Target, the ribonuclease VapC from Actinomycetes: MSYLLDTNVLSETRKRQCNAGVRRWISGIDPERLHVSVITVGELGRGVARLRQRGDQEQADMFERWLDDLIDGFGSRVLSVDSRVVRGWSAQPVSRTMPTADALIAATAAVYSLTLVTRNTADFDGVGIQLVNPFDNA

Starting binder, a nanobody numbered sequentially along its chain: QVQLVETGGGLVQPGGSLKLSCAASGSIDSINVMGWYRQAPGKQRELVATMLFSEPRISEDSVKGRFTISRDNAKNTVYLQMNSLKPEDTAVYYCNAGLWYSRKYQYWGQGTQVTVSS

A model of the two together, with the target as the first chain:
């Protein structure tokens, strides 16, 4: 089984006291089965930009190095938004009011047959993808 | 670039104890896996223990209950406490560090010899 990690899960791994459920879940997974969306990379990059705007330059530099390592380390497991993903997004129910970034992440999971790993499973209810919340590791 | 420096090896009698240390330095911002491997003469290197973030795990059944891995985050150092040592624990012990999401970022120390002998 292969997985798509969202921003909240990746951000959690940056903490010195990472959530115990997240740590246990990651420890049981082959890294080659883990993927990230370019949308998630973009969201993390916005986090770097916000730190720089606040004048937190040392933290921003550390976060940027971490993000650069993540991009390089995931390599081909960083998934693009291509025409297949966009078509998957456009096929989602039009009555659903989901932020475009989340809809593209869900479409990526659907197109690549990935389980979306997220803290906010309720945000993706009804999209028809498999979900895991590692924070609740019950 | 990450450098790993092991210390604490040596000669010890059966039943004795040693504490190995591995200090990480350099570009360590993304390092969240550290661990210990060992290699006995003529054998393959085997995983002994890992520290994933702050989650310790003893991987080798023959050392469970005798070995403990711990971490000092302030010093970016992991320790392997080895108790009730046996002659079969004799090996070069290697520190390893990397990233939980990639096999490409694996760093190794030079190793420290542990010899358990009368």
């Amino acid at each position: 089984m292969s997985y798509l990690l969202d921003t909240n899960v990746l951000s959690e791994t940056r903490k010195r006291q990472c959530n115990a459920g997240v740590r246990r879940w990651i420890s049981g997974i082959d890294p080659e089965r883990l993927h990230v969306s370019v949308i998630t990379v973009g969201e993390l990059g916005r986090g770097v930009a916000r730190l720089r705007q606040r004048g937190d330059q040392e933290q921003a530099d550390m976060f940027e190095r971490w993000l650069d390592d993540l991009i390089d380390g995931f390599g081909s497991r960083v998934l693009s938004v291509d025409s297949r993903v966009v078509r998957g997004w456009s096929a989602q129910p039009v009555s659903r009011t989901m932020p475009t970034a989340d809809a593209l992440i869900a479409a990526t999971a659907a197109v690549y047959s990935l389980t979306l790993v997220t803290r906010n499973t309720a945000d993706f209810d009804g999209v028809g993808i498999q979900l895991v919340n590692p924070f609740d590791n019950a | 670039q990450v450098q790993l420096v092991e210390t604490g090896g040596g000669l010890v009698q059966p039943g004795g104890s040693l504490k190995l240390s591995c200090a990480a330095s350099g570009s360590i911002d993304s390092i969240n896996v550290m661990g210990w491997y060992r290699q006995a003469p003529g054998k393959q290197r085997e995983l002994v223990a890992t520290m994933l973030f702050s989650e310790p795990r003893i991987s080798e059944d023959s050392v469970k209950g005798r070995f403990t891995i711990s971490r000092d985050n302030a010093k970016n150092t992991v320790y392997l406490q080895m108790n009730s040592l046996k002659p079969e624990d004799t090996a070069v012990y290697y520190c390893n560090a990397g990233l939980w999401y990639s096999r490409k970022y694996q760093y190794w120390g030079q190793g420290t010899q542990v010899t358990v002998s009368s």

The site is mostly helical. Target L5, L10, T13, I26, L34, L70 and F74 form a largely hydrophobic patch, bordered by R23, R24 and S27 on one helix, D69, D72 and G73 on another, and a loop carrying D30. The effect of each mutation is inferred by computer, so structures and outcomes alike are predictions, not measurements.

## S30H, W100L, R103M

Q: Are S30H, W100L and R103M likely to harm binding?

A: Yes, severely: no reliable complex is predicted. Originally, binder W100 in CDR3 fills the hydrophobic patch, S30 hydrogen-bonds to target D69, and R103 pairs with target D30 and E32. Leucine is smaller and methionine uncharged, but their effects cannot be separated.

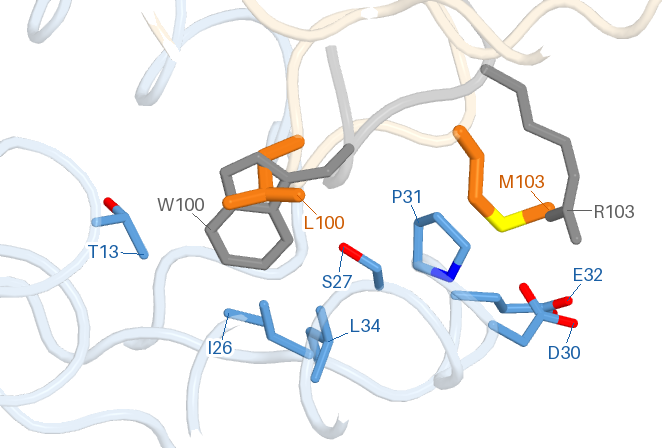
W100L and R103M near target I26, D30, E32 and L34, with old side chains gray, new ones orange and target residues blue. Here and below, any dashes link polar atoms that lie close in one sampled model; a bond that most other predictions lack is treated as absent in the text.

## S30R, Y101D

Q: Can you tell whether S30R with Y101D damages the interface?

A: Predicted binding suffers greatly, and the pose becomes uncertain. Binder Y101 normally lies against target D69, L70, G73 and F74. Aspartate would put a negative charge on this partly hydrophobic, acid-edged surface, though S30R may contribute too.

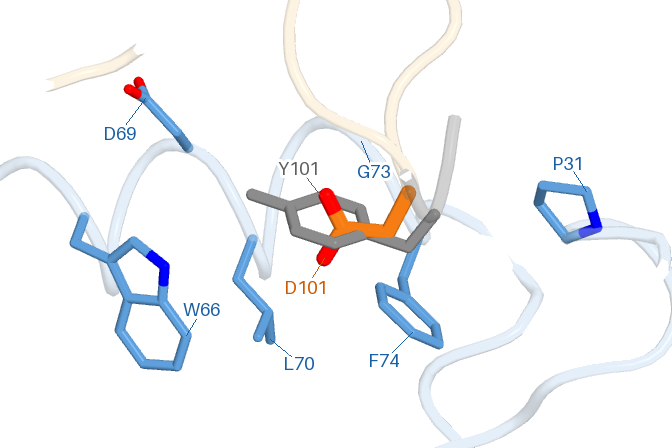
Y101D beside target D69, L70, G73 and F74.

## E55T, R57K, S102I

Q: Is the E55T, R57K, S102I variant a stronger binder than the starting design?

A: No, it is predicted to be weaker. Threonine loses the salt bridge from CDR2 to target R23. Isoleucine still touches target G73 but lacks serine's hydroxyl, and the hydrogen bond to that backbone disappears. Binder position 57 contributes little either way.

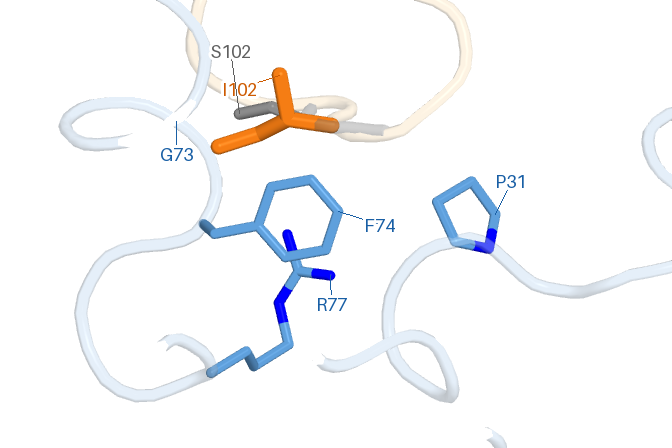
S102I beside target P31, G73 and R77.

## F53G, S54A, Y105L

Q: How would F53G, S54A and Y105L change the interaction?

A: They are expected to weaken it. Glycine gives up phenylalanine's packing against target T13, R23 and I26, while leucine loses tyrosine's hold on target D72 and G73. Binder position 54 only grazes target R23 in both designs.

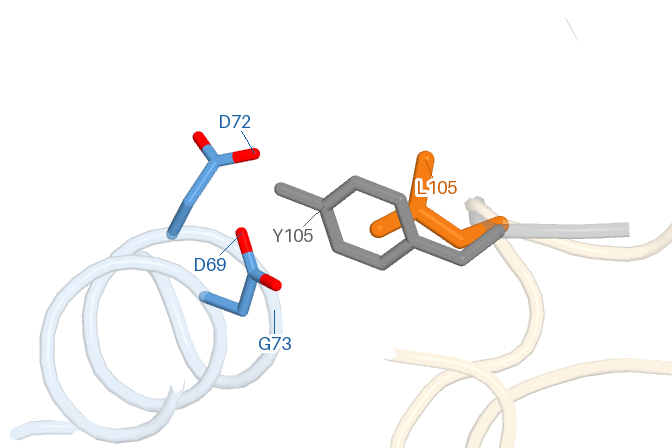
Y105L beside target D69, D72 and G73.

## S30N, R57K

Q: Are S30N and R57K likely to hurt binding?

A: No, they are likely neutral. Asparagine in CDR1 keeps the hydrogen bond to target D69 and now touches W66. Lysine gives up only a faint contact with target S27. The starting design remains the best so far.

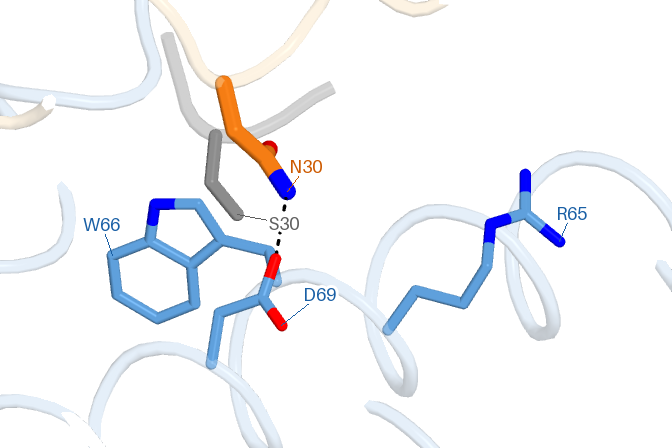
S30N beside target R65, W66 and D69.

## L99V, S102T

Q: Does L99V with S102T damage the interface?

A: No, predicted binding improves, and both mutations carry forward. Threonine keeps the hydrogen bond to target G73, while binder position 99 makes no lasting contact. Binder Y105 gains bonds to the target backbone at D69 and G73, although CDR1 lets go of target R65 and D69. The two β-branched residues may steady CDR3.

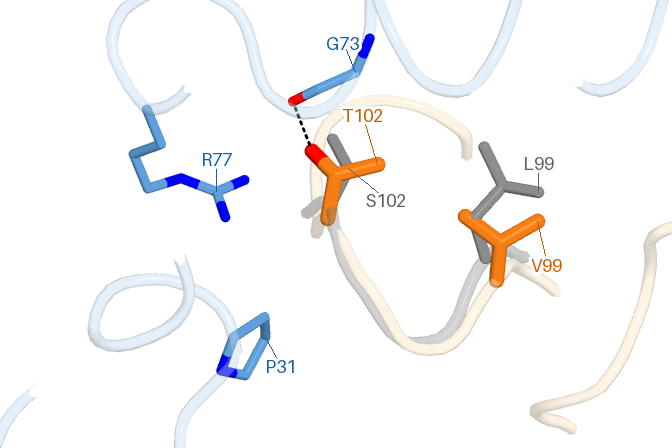
S102T and L99V, with target P31, G73 and R77.

## D29I, S54R, Y105S

Q: Does the D29I, S54R, Y105S variant bind more strongly than the best design so far?

A: No, it is computed to be about equivalent. Serine abandons tyrosine's contacts with target D69, D72 and G73, and arginine loses a hydrogen bond to target R23. Possibly in compensation, isoleucine rests against target M62 and binder S30 regains target D69.

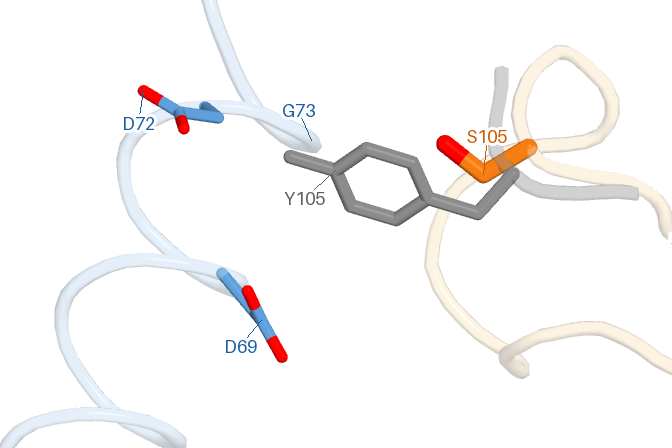
Y105S beside target D69, D72 and G73.

## T102D, R103P

Q: What would T102D and R103P do to the interaction?

A: They are predicted to weaken it greatly. The hydrogen bond to target G73 and the salt bridge to target D30 both vanish, and binder K104 loses target D72. Aspartate is a poor partner for a backbone carbonyl, and proline may distort CDR3.

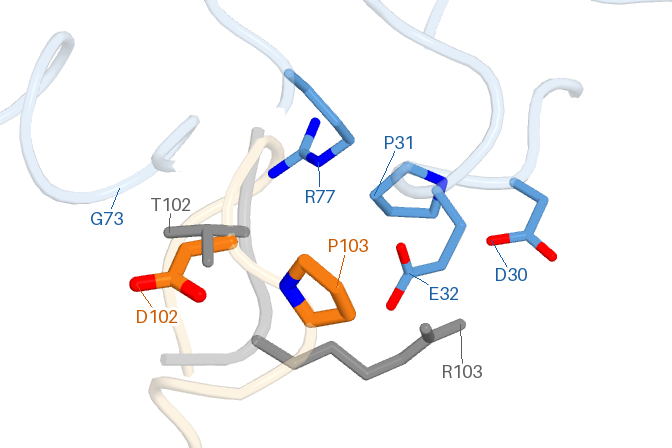
R103P and T102D near target D30, E32 and G73.

## L52I

Q: Is L52I likely to be harmful to binding?

A: No, it is likely beneficial, and it joins the best design so far. Leucine in CDR2 touches target I26 and S27, whereas isoleucine touches only S27, so the contacts do not explain the gain.

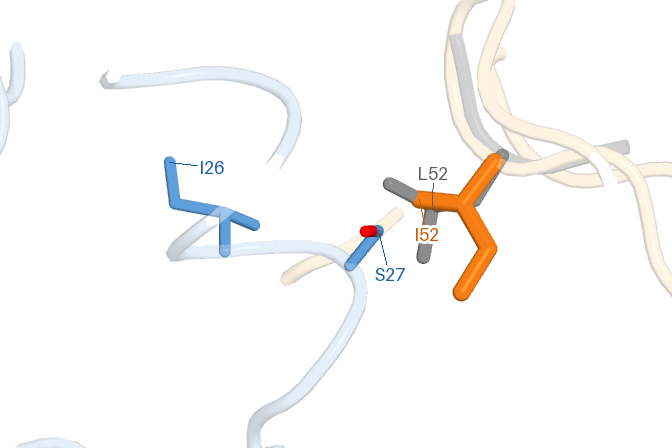
L52I beside target I26 and S27.

## W100T, Y101K, Y105H

Q: Would you say W100T, Y101K and Y105H damage the interface?

A: Yes, predicted binding suffers badly, with no dependable pose. Three CDR3 aromatics change together. Threonine is probably too small to cover the target's hydrophobic patch, and lysine brings a charge toward target L70 and F74.

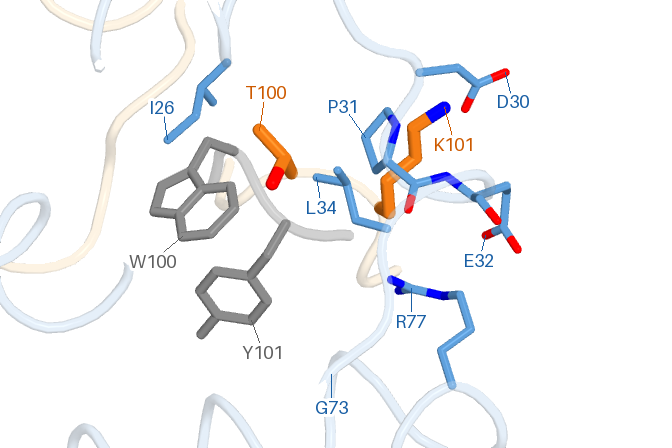
W100T and Y101K laid onto the earlier design's pose, near target I26, L34, G73 and R77.

## E55R, Y101E, Y105L

Q: Does the E55R, Y101E, Y105L variant outdo the best design so far?

A: No, it is predicted to be far weaker, and its placement is uncertain. Binder E55 pairs with target R23 and R24, which would probably repel arginine. Glutamate replaces the ring lying against target L70 and F74, and leucine cannot hydrogen-bond to target D72.

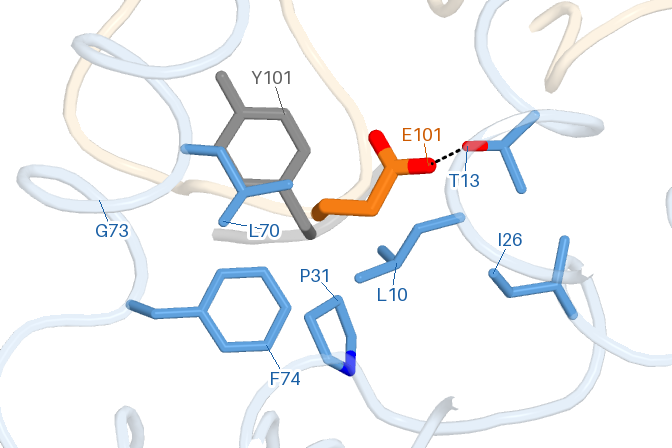
Y101E near target L70, G73 and F74.

## W100G, T102Q

Q: How would W100G and T102Q affect binding?

A: They are expected to weaken it sharply, leaving no credible pose. Glycine removes the whole side chain covering the target's hydrophobic patch, and glutamine may be too long for threonine's place against target G73.

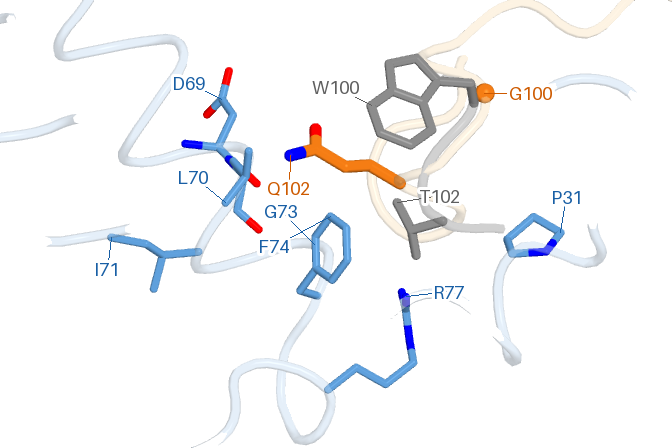
T102Q and W100G, with target L70, G73, F74 and R77.

## I52G, W100F, Y105S

Q: Are I52G, W100F and Y105S likely to impair binding?

A: Yes, likely by a large margin. Phenylalanine keeps target L10, T13, I26 and F74 but misses L5 and L34, suggesting that one ring is too little. Glycine and serine lose their positions' contacts too. The binder shifts, and its F53 leaves target T13 and I26.

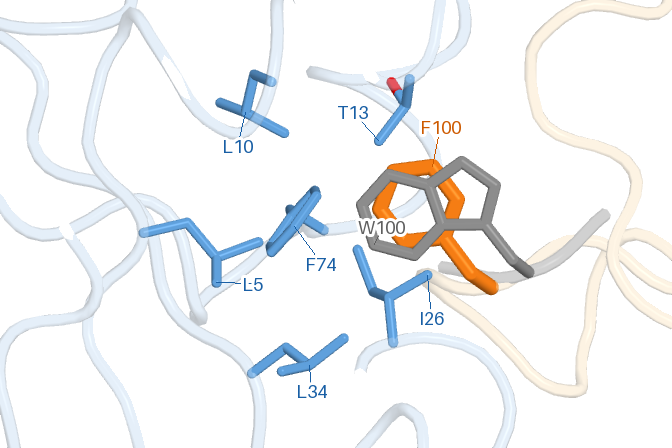
W100F among target L5, L10, T13, I26, L34 and F74.

## Y101I

Q: Can you say whether Y101I damages the interface?

A: It does: predicted binding suffers. Isoleucine keeps target L70 and F74 and reaches I26 and L34, but loses D69, G73 and the backbone's hydrogen bond to R77. The pose shifts, and binder E55 loses its salt bridge to target R24. Hydrophobicity alone seems insufficient here.

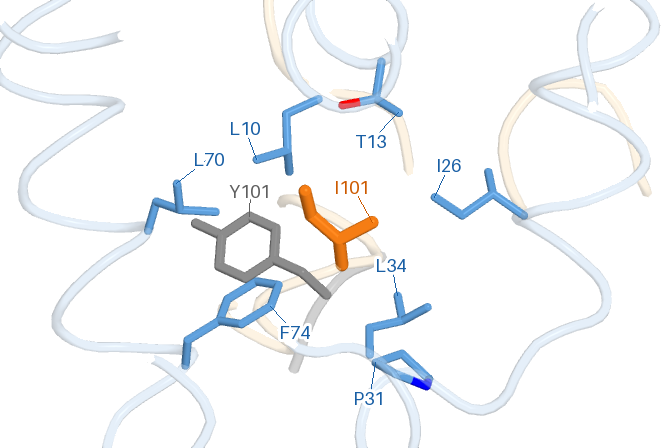
Y101I among target I26, L34, L70 and F74.

## I52M, Y101W

Q: Is the I52M, Y101W variant stronger than the best design so far?

A: No, it is modelled as weaker. Tryptophan keeps tyrosine's contacts and adds target W66, while methionine adds target I26. However, binder S54, E55 and Y105 lose polar bonds to target R23, R24 and G73, respectively. The extra bulk may displace these neighbours.

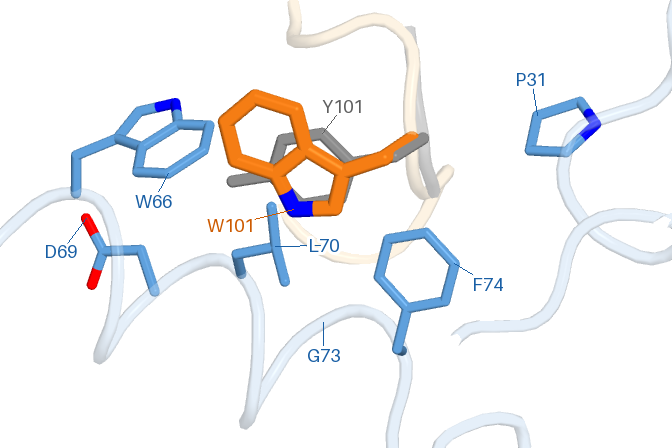
Y101W beside target W66, D69, L70 and F74.

## S30N, F53L, S54G

Q: How would S30N, F53L and S54G change the interaction?

A: They are predicted to strengthen it, and all three are kept. Asparagine restores a hydrogen bond to target D69, and leucine preserves the packing against target T13, R23 and I26. Glycine loses a hydrogen bond to R23 but may let CDR2 turn more easily. No mutation can be credited alone.

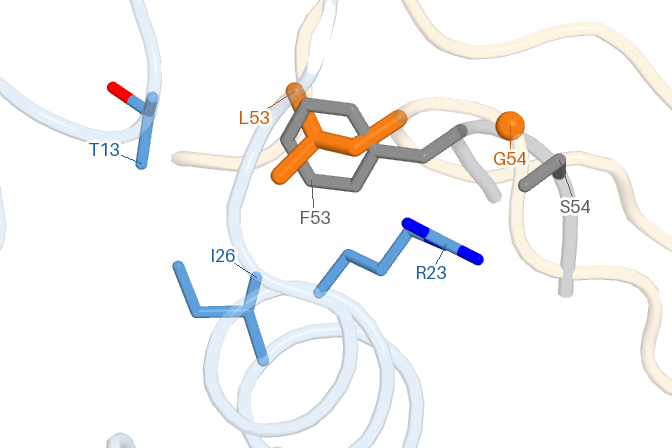
F53L and S54G beside target T13, R23 and I26.

## What the target wants

The best design overall carries S30N, L52I, F53L, S54G, L99V and S102T. It has a confidently modelled interface and is predicted to bind far better than the start.

Final sequence: QVQLVETGGGLVQPGGSLKLSCAASGSIDNINVMGWYRQAPGKQRELVATMILGEPRISEDSVKGRFTISRDNAKNTVYLQMNSLKPEDTAVYYCNAGVWYTRKYQYWGQGTQVTVSS

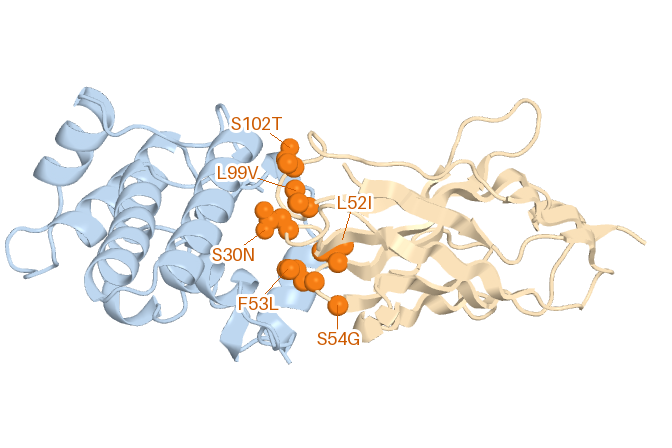
The final complex, with the target pale blue, the binder pale orange and side chains that differ from the start as orange spheres.

The predictions favor an aromatic core in CDR3: binder W100 on the hydrophobic patch, and Y101 against target L70, G73 and F74. Every variant that shrinks position 100 or puts a charge at 101 fares far worse, although each carries other mutations too.

Around that core, they favor a small hydroxyl side chain at binder 102, bonded to target G73, and complementary charges: binder E55 for target R23 and R24, R103 for target D30, and K104 for target D72. CDR2 does best with isoleucine at 52 and a hydrophobic residue such as leucine at 53. Binder N30 suits target D69, while Y105 appears replaceable when other contacts compensate.

The predictions argue against trading away these polar partners or adding bulk merely to gain contacts.